Substitutions at the interface of a nanobody and a CAP domain-containing protein

The target is a CAP domain-containing protein, or possibly one domain of it: MWSCKLEAAAESHSQDMAANDYFSHTGPNGAGIEQRVDNQDYVWQAVGENIAAGHTSVSAMVGGWLESPGHCRHIMNDTFTEMGMAKAEDSESRYSTYWTQTLGNPR

The starting binder is a nanobody: EVQLVESGGGLVQAGGSLRLSCAASGRVSSLTSMGWFRQAPGKERTFVARIILSDGSTYYADSVKGRFTISRDNAKNTVYLQMNSLKPEDTAIYYCAAARRVTTGRYKNYWGQGTQVTVSS

Predicted complex (target, then binder):
């Protein structure tokens, strides 16, 4: 099920990665996924995050995640019931396009 | 598993202060952060503050910045929420939360039972 709060958390991360030219679950100030979902007042039992860079479509992004053993386990994990996803672009950044998928089990 | 017990709630006049405590027990060595949420009557539960246990970094909701301080006791598995300049809109049940990292990018949360804070005008 799609969650607007998880989408907002994903958008915040994608935009931060694009604007500050990095590719990591952890931002330059040390903030991780738990802070991003807390900022959206998402009340959670579990959260997970997938990130991707340089892809131009959702289909290409999902294909890359399915080919990666770590990302495949995330997608195939059935413990999450909600998700959101967002892209950000910055032509001045190394990868130009950044995607975040945020997964959640609400409380 | 992890158990969280909040204490320190009560009735206080507007402009006053309270200090909440949250003690964690059980498998606490795996915890990576602790924090506070609150739920006002008839409202959704909302974020208040979180502290990262490894480096002490803190994060606050905008509505409490400058008034509330989250801290921890390094010798104990206890975090505190110092609440100053309290307002009637701070009236809520305050819930402790603690997060454990399962793997890179994945976290689980544990929740306490809550403690009532009532701010009278």
């Amino acid at each position: 099920m799609w969650s607007c709060k998880l989408e907002a958390a994903a958008e915040s991360h994608s935009q931060d990665m694009a604007a500050n030219d990095y590719f990591s679950h952890t931002g330059p100030n040390g903030a991780g996924i738990e802070q991003r979902v807390d900022n959206q007042d998402y009340v959670w039992q579990a959260v997970g995050e997938n990130i991707a860079a340089g892809h131009t479509s959702v289909s290409a992004m999902v294909g890359g995640w399915l080919e990666s053993p770590g990302h495949c386990r995330h997608i195939m994990n059935d413990t999450f019931t909600e998700m959101g996803m967002a892209k950000a672009e910055d032509s001045e950044s190394r990868y130009s396009t950044y995607w975040t998928q945020t997964l959640g089990n609400p409380r | 598993e992890v158990q969280l017990v909040e204490s320190g709630g009560g009735l206080v006049q507007a402009g006053g202060s309270l200090r909440l405590s949250c003690a964690a027990s059980g498998r606490v060595s795996s915890l990576t952060s602790m924090g506070w949420f609150r739920q006002a009557p008839g409202k959704e539960r909302t974020f208040v503050a979180r502290i990262i246990l490894s480096d002490g970094s803190t994060y606050y909701a905008d509505s409490v910045k400058g008034r509330f301080t989250i801290s921890r006791d390094n010798a104990k598995n206890t975090v505190y929420l110092q609440m100053n300049s309290l307002k009637p809109e701070d009236t809520a049940i305050y819930y402790c939360a603690a997060a454990r990292r399962v793997t890179t990018g994945r976290y689980k949360n544990y929740w306490g039972q809550g403690t009532q804070v009532t701010v009278s005008s």

Residues are numbered sequentially along each chain, not by an antibody scheme. All structures and effects on binding described here come from computation rather than experiment.

The site on the target includes a helix bearing I33, E34, Q35 and D38, a loop running through V43 and W44, and a strand from Q45 to E49. Target H25, R73, H74 and F80 also belong to it. The nanobody's CDR3 lies along the strand, where binder G105, Y107 and N109 form backbone hydrogen bonds with target E49, V47 and Q45, respectively. From CDR2, R50 and Y59 reach toward the helix, while framework residues rest on the loop. Each design is made from, and compared with, the best one so far, called the baseline. At first this is the starting nanobody.

The first design combines R50Q, T104S and R106M and is predicted to bind about as well as the baseline. Binder Q50 replaces the salt bridge to target D38 with a hydrogen bond and leans on Q35. Binder M106 lies against target H74 and F80 as the arginine did, and position 104 stays at the fringe. The two positive charges appear dispensable in this combination, but the substitutions are not kept.

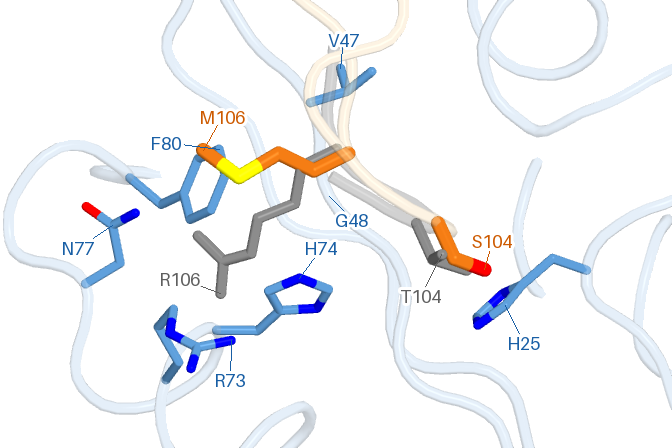
R106M and T104S near target H25, H74 and F80, with old side chains in gray, new ones in orange and target residues in blue. Throughout, dashed lines are the polar contacts of just the one model drawn; the description keeps to bonds found in a majority of the models.

K108R is predicted to be harmless, with no gain, and the baseline stands. Lysine and arginine both merely graze target W44, Q45 and A46, so exchanging one long cation for another changes little.

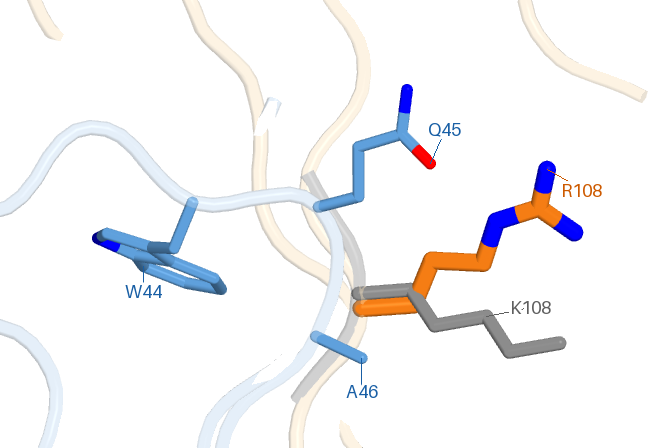
K108R beside target W44, Q45 and A46.

The design with T104I, Y107D and K108P is predicted to bind far worse. In the baseline, binder Y107 sits against target I33, E34 and W44, whereas positions 104 and 108 hardly engage. The variant cannot be placed reliably on the target, so its contacts are unknown. Losing the aromatic ring could be responsible, as could a proline constraining the backbone beside the target strand.

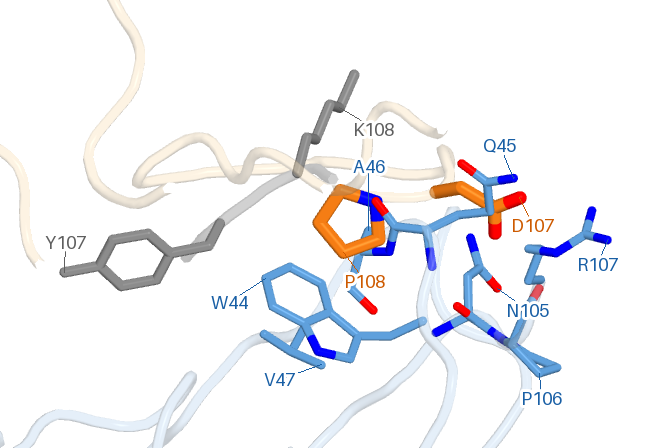
Y107D and K108P laid onto the baseline pose, near target W44, Q45, A46 and V47.

Y107D alone is also predicted to be very harmful. Again no dependable pose emerges, but this one substitution is enough for a large loss. A likely reason is that aspartate removes a broad surface from target I33 and W44 while bringing a negative charge close to E34.

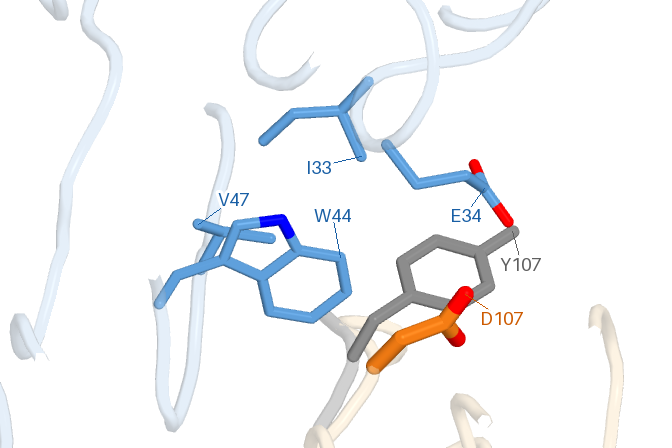
Y107D laid onto the baseline pose, among target I33, E34, W44 and V47.

With N109Q, the nanobody is predicted to bind better, and this design becomes the baseline. Glutamine does what asparagine did: it hydrogen bonds to the backbone of target W44, touches W44 and Q45, and keeps the backbone pairing with Q45. Elsewhere, binder S33 gains a hydrogen bond to target E34, and binder F37 leaves target D38. The extra methylene may let the amide sit more comfortably, though the contacts do not clearly explain the gain.

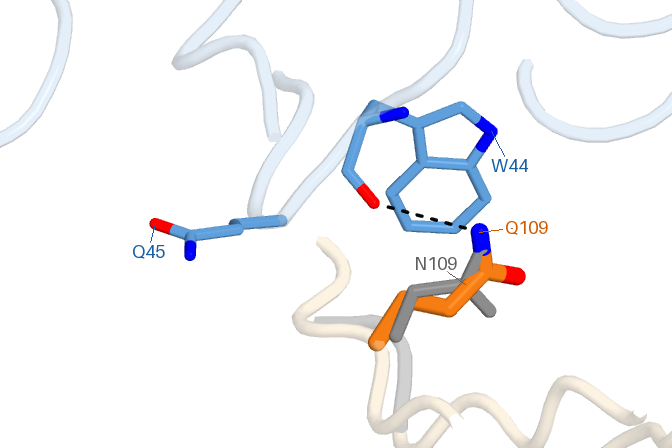
N109Q against target W44 and Q45.

Together, R50T, Y59F and G105L are predicted to be very harmful. The short T50 loses the salt bridge to target D38, while F59 stays on target A31 and Q35 and adds N29. Binder L105 keeps the backbone bond to target E49 but brings a side chain against H25, where glycine had none. The contacts of binder Q109 shift too. Either the lost bridge or crowding along the strand could account for the result.

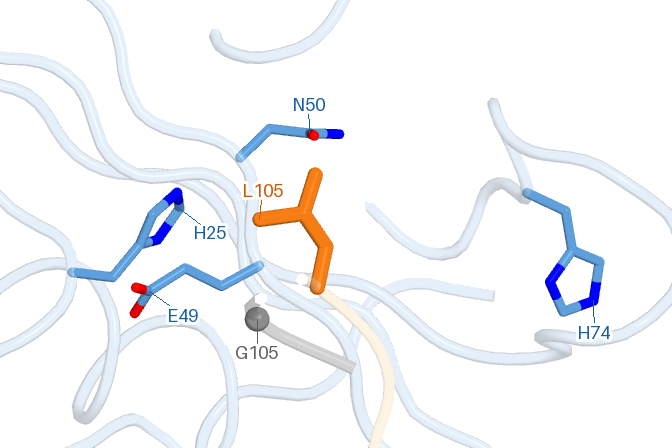
G105L near target H25, E49, N50 and H74.

T103S is predicted to leave binding essentially unchanged and is not carried forward. Both small hydroxyl side chains only brush target H74, which suggests that the threonine methyl group contributes little.

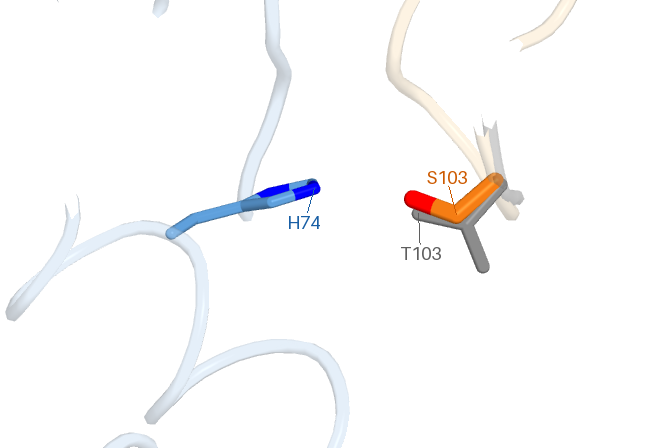
T103S beside target H74.

The design carrying D55S, T104E and Y107L is predicted to bind better, and all three substitutions enter the baseline. Binder L107 retains the tyrosine's contacts with target I33, E34 and W44 and its backbone bond to V47, and now also nestles against V47. An aromatic ring is evidently not required in this largely nonpolar pocket. Binder E104 rests on target H25, as T104 does in the preceding baseline, and position 55 has no lasting contact before or after.

CDR2 also engages the helix differently. Binder I52 meets target E34, and binder Y59 hydrogen bonds to target D38 and the backbone of Q35, while the bond from binder S33 disappears. A closer fit of leucine is a plausible source of the gain, but its share cannot be separated from the others.

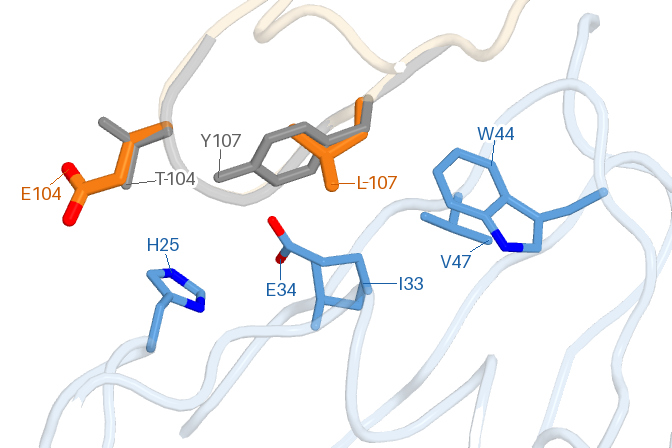
Y107L and T104E with target H25, I33, E34, W44 and V47.

T103D, R106H and K108E are jointly predicted to be helpful and are carried forward. Where T103 simply touched target H74, D103 hydrogen bonds to it and forms a salt bridge with target R73. Binder H106 takes over the arginine's contact with target F80, and E108 stays as peripheral as the lysine was. The new charge pair is the most visible explanation, although the three substitutions also make CDR3 considerably more negative overall.

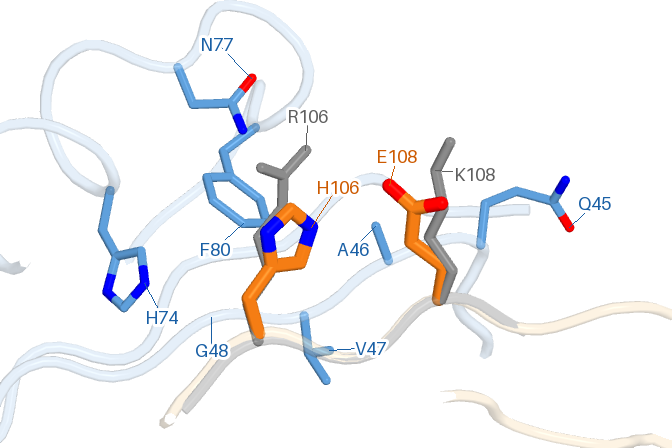
R106H and K108E near target Q45, A46, H74 and F80.

A design with R50N, I52T and G105L is predicted to bind far worse. Binder N50 hydrogen bonds to target Q35 but gives up E34 and the bridge to D38, and T52 no longer reaches E34. Binder Y59 loses its hydrogen bonds to the helix. Meanwhile L105 lies against target H25 and H74, its backbone bond intact. Both designs with G105L also replace R50, so the cost of the leucine itself remains uncertain.

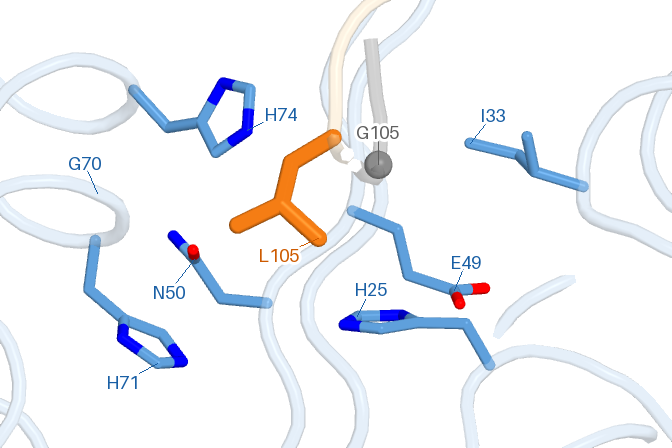
G105L among target H25, E49, H71 and H74.

I52R is predicted to be neutral, so isoleucine stays. In place of a simple contact with target E34, arginine makes a salt bridge to it and hydrogen bonds to Q35 and the backbone of G30. Added polar contacts need not give a net benefit, and here they may only repay the cost of stripping water from a flexible, charged side chain and holding it still.

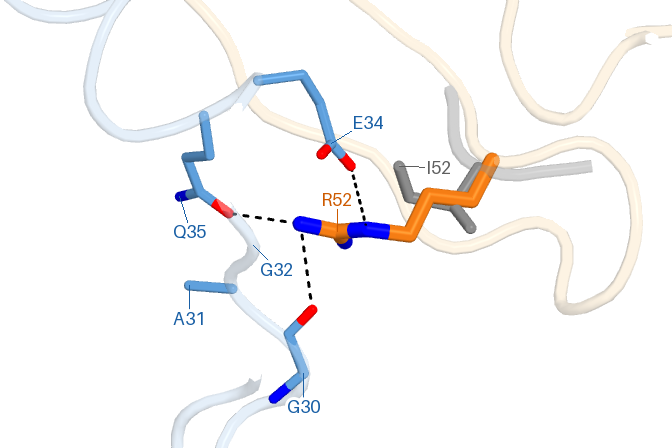
I52R near target G30, E34 and Q35.

Combining R50Y, D103T and L107I is predicted to be very harmful. The variant has no trustworthy pose from which to read new contacts. It removes the binder charges that paired with target D38 and R73 and reshapes the side chain beside target I33 and V47, and any of these changes could contribute.

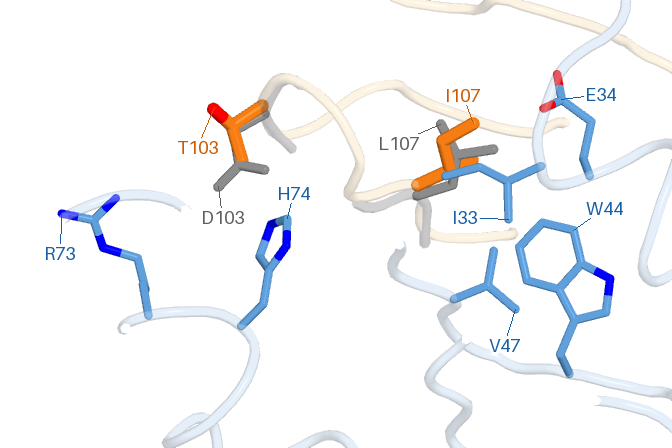
L107I and D103T with target I33, W44, V47, R73 and H74.

With R50L alone, the nanobody is predicted to bind worse. Leucine lies against target E34 and Q35 but cannot form the salt bridge to D38, and binder Y59 again loses its hydrogen bonds to the helix. Position 50 thus seems to need a polar link to target D38, which may also help position Y59. That reading fits the earlier tolerance of Q50, which kept a hydrogen bond to D38.

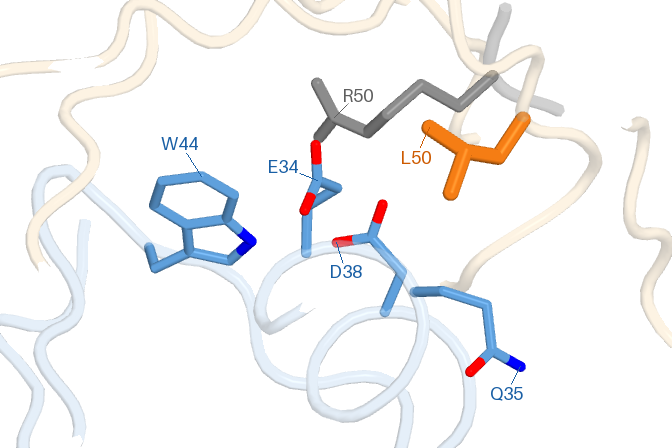
R50L beside target E34, Q35, D38 and W44.

The design with A99R, G105T and L107I is predicted to bind far worse. Binder R99 keeps the alanine's contact with target W44 and adds a salt bridge to D38, while T105 adds contacts with target H25 and H74, including a hydrogen bond to the latter. However, I107 no longer fits against target I33 and V47, although its backbone bond survives. Framework residues F37, T46 and F47 also lose their contacts with target V43, D41 and D38, respectively. Added bulk may lever the nanobody out of its seat, at a cost the new bonds cannot cover.

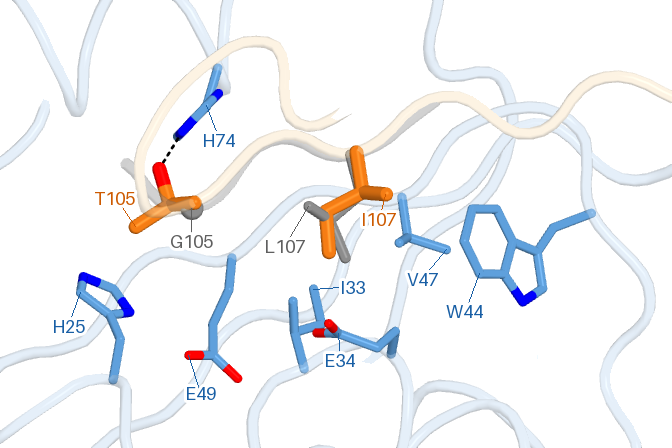
L107I and G105T with target H25, I33, W44, V47, E49 and H74.

R50T, L107T and E108I together are predicted to do great harm to binding. Binder T50 loses target E34 and D38, and the hydrogen bonds of Y59 go as well. T107 holds the backbone bond but, like isoleucine, loses the side-chain fit with target I33 and V47. Both residues branch at the beta carbon, a shape that may suit this pocket poorly. A new contact between binder I108 and target A46 does not compensate.

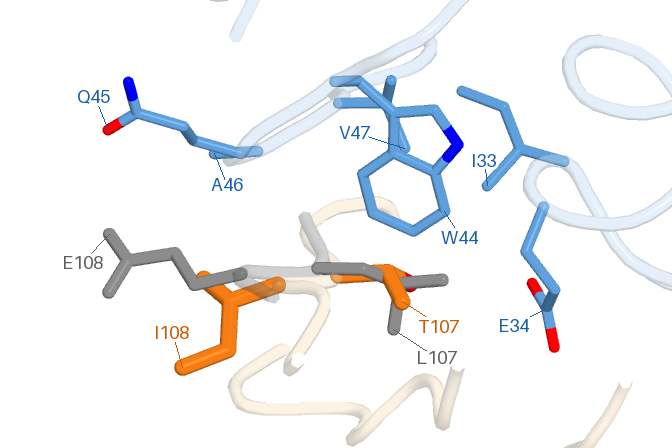
L107T and E108I near target I33, W44, A46 and V47.

L107D by itself is predicted to be harmful. Aspartate keeps the backbone bond to target V47 and still touches W44, but it gives up the nonpolar contacts with I33 and V47 and puts its charge near E34. A salt bridge appears between binder R101 and target E34 without making up the loss. The penalty is smaller than for Y107D in the starting nanobody, yet both results argue for a hydrophobic residue here.

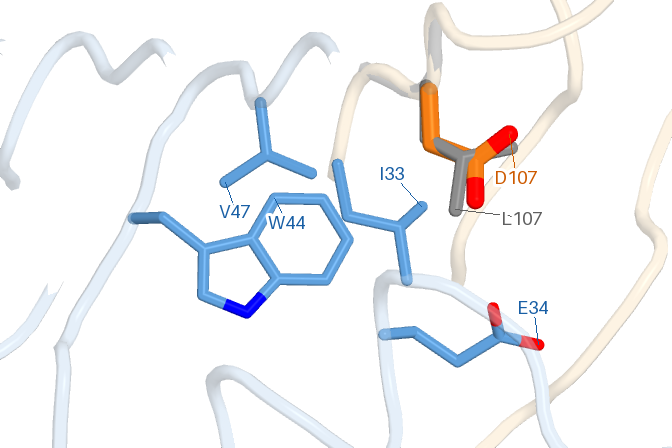
L107D among target I33, E34, W44 and V47.

D103T, E104T and L107Y restore three starting residues, and the design is predicted to bind worse. T103 loses the salt bridge to target R73 and the hydrogen bond to H74, T104 only skims target H25, and Y107 keeps the backbone bond to target V47 without leucine's snug contact. Because S55, H106 and E108 are still present, the result supports the value of D103, E104 and L107 as a group, without ranking them.

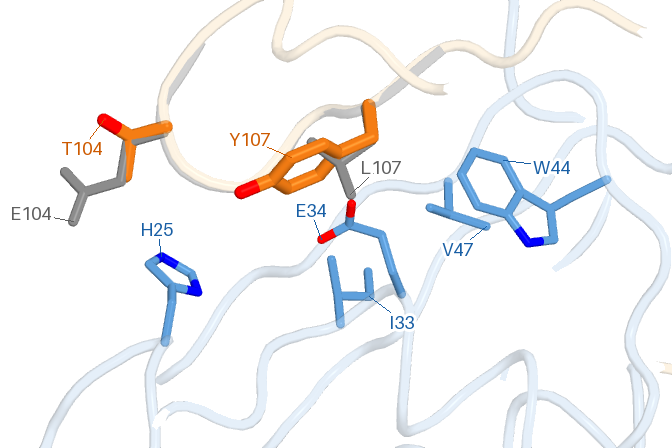
L107Y and E104T with target H25, I33, E34, W44 and V47.

The best design overall carries D55S, T103D, T104E, R106H, Y107L, K108E and N109Q. Its modelled interface is confident, and it is predicted to bind far better than the starting nanobody.

Its sequence is: EVQLVESGGGLVQAGGSLRLSCAASGRVSSLTSMGWFRQAPGKERTFVARIILSSGSTYYADSVKGRFTISRDNAKNTVYLQMNSLKPEDTAIYYCAAARRVDEGHLEQYWGQGTQVTVSS

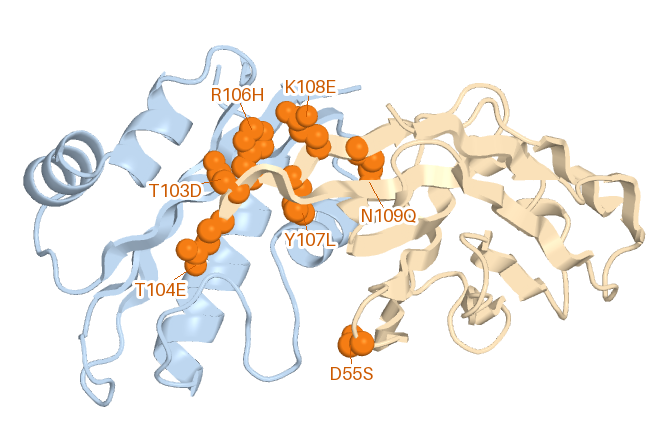
The whole final complex, with the target in pale blue, the binder in pale orange and side chains that differ from the start as orange spheres.

Against this target, the predictions favor a CDR3 that pairs with the strand through the backbone at binder positions 105, 107 and 109. Position 107 calls for a hydrophobic side chain that reaches target I33, W44 and V47, as leucine does, and glutamine is preferred to asparagine at 109. Binder D103, facing target R73 and H74, and E104, on target H25, are favored in combination with L107. At the helix, binder position 50 needs a long polar side chain, such as arginine, that can bond to target D38, with Y59 alongside. The framework should remain seated on target D41, V43 and W44. Binder positions 52, 106 and 108 appear more permissive.

The predictions weigh most directly against aspartate at binder position 107 and leucine at 50. On the less certain evidence of combined substitutions, they also discourage short side chains at 50, beta-branched ones at 107, and added bulk at A99 or G105, even when it brings new contacts.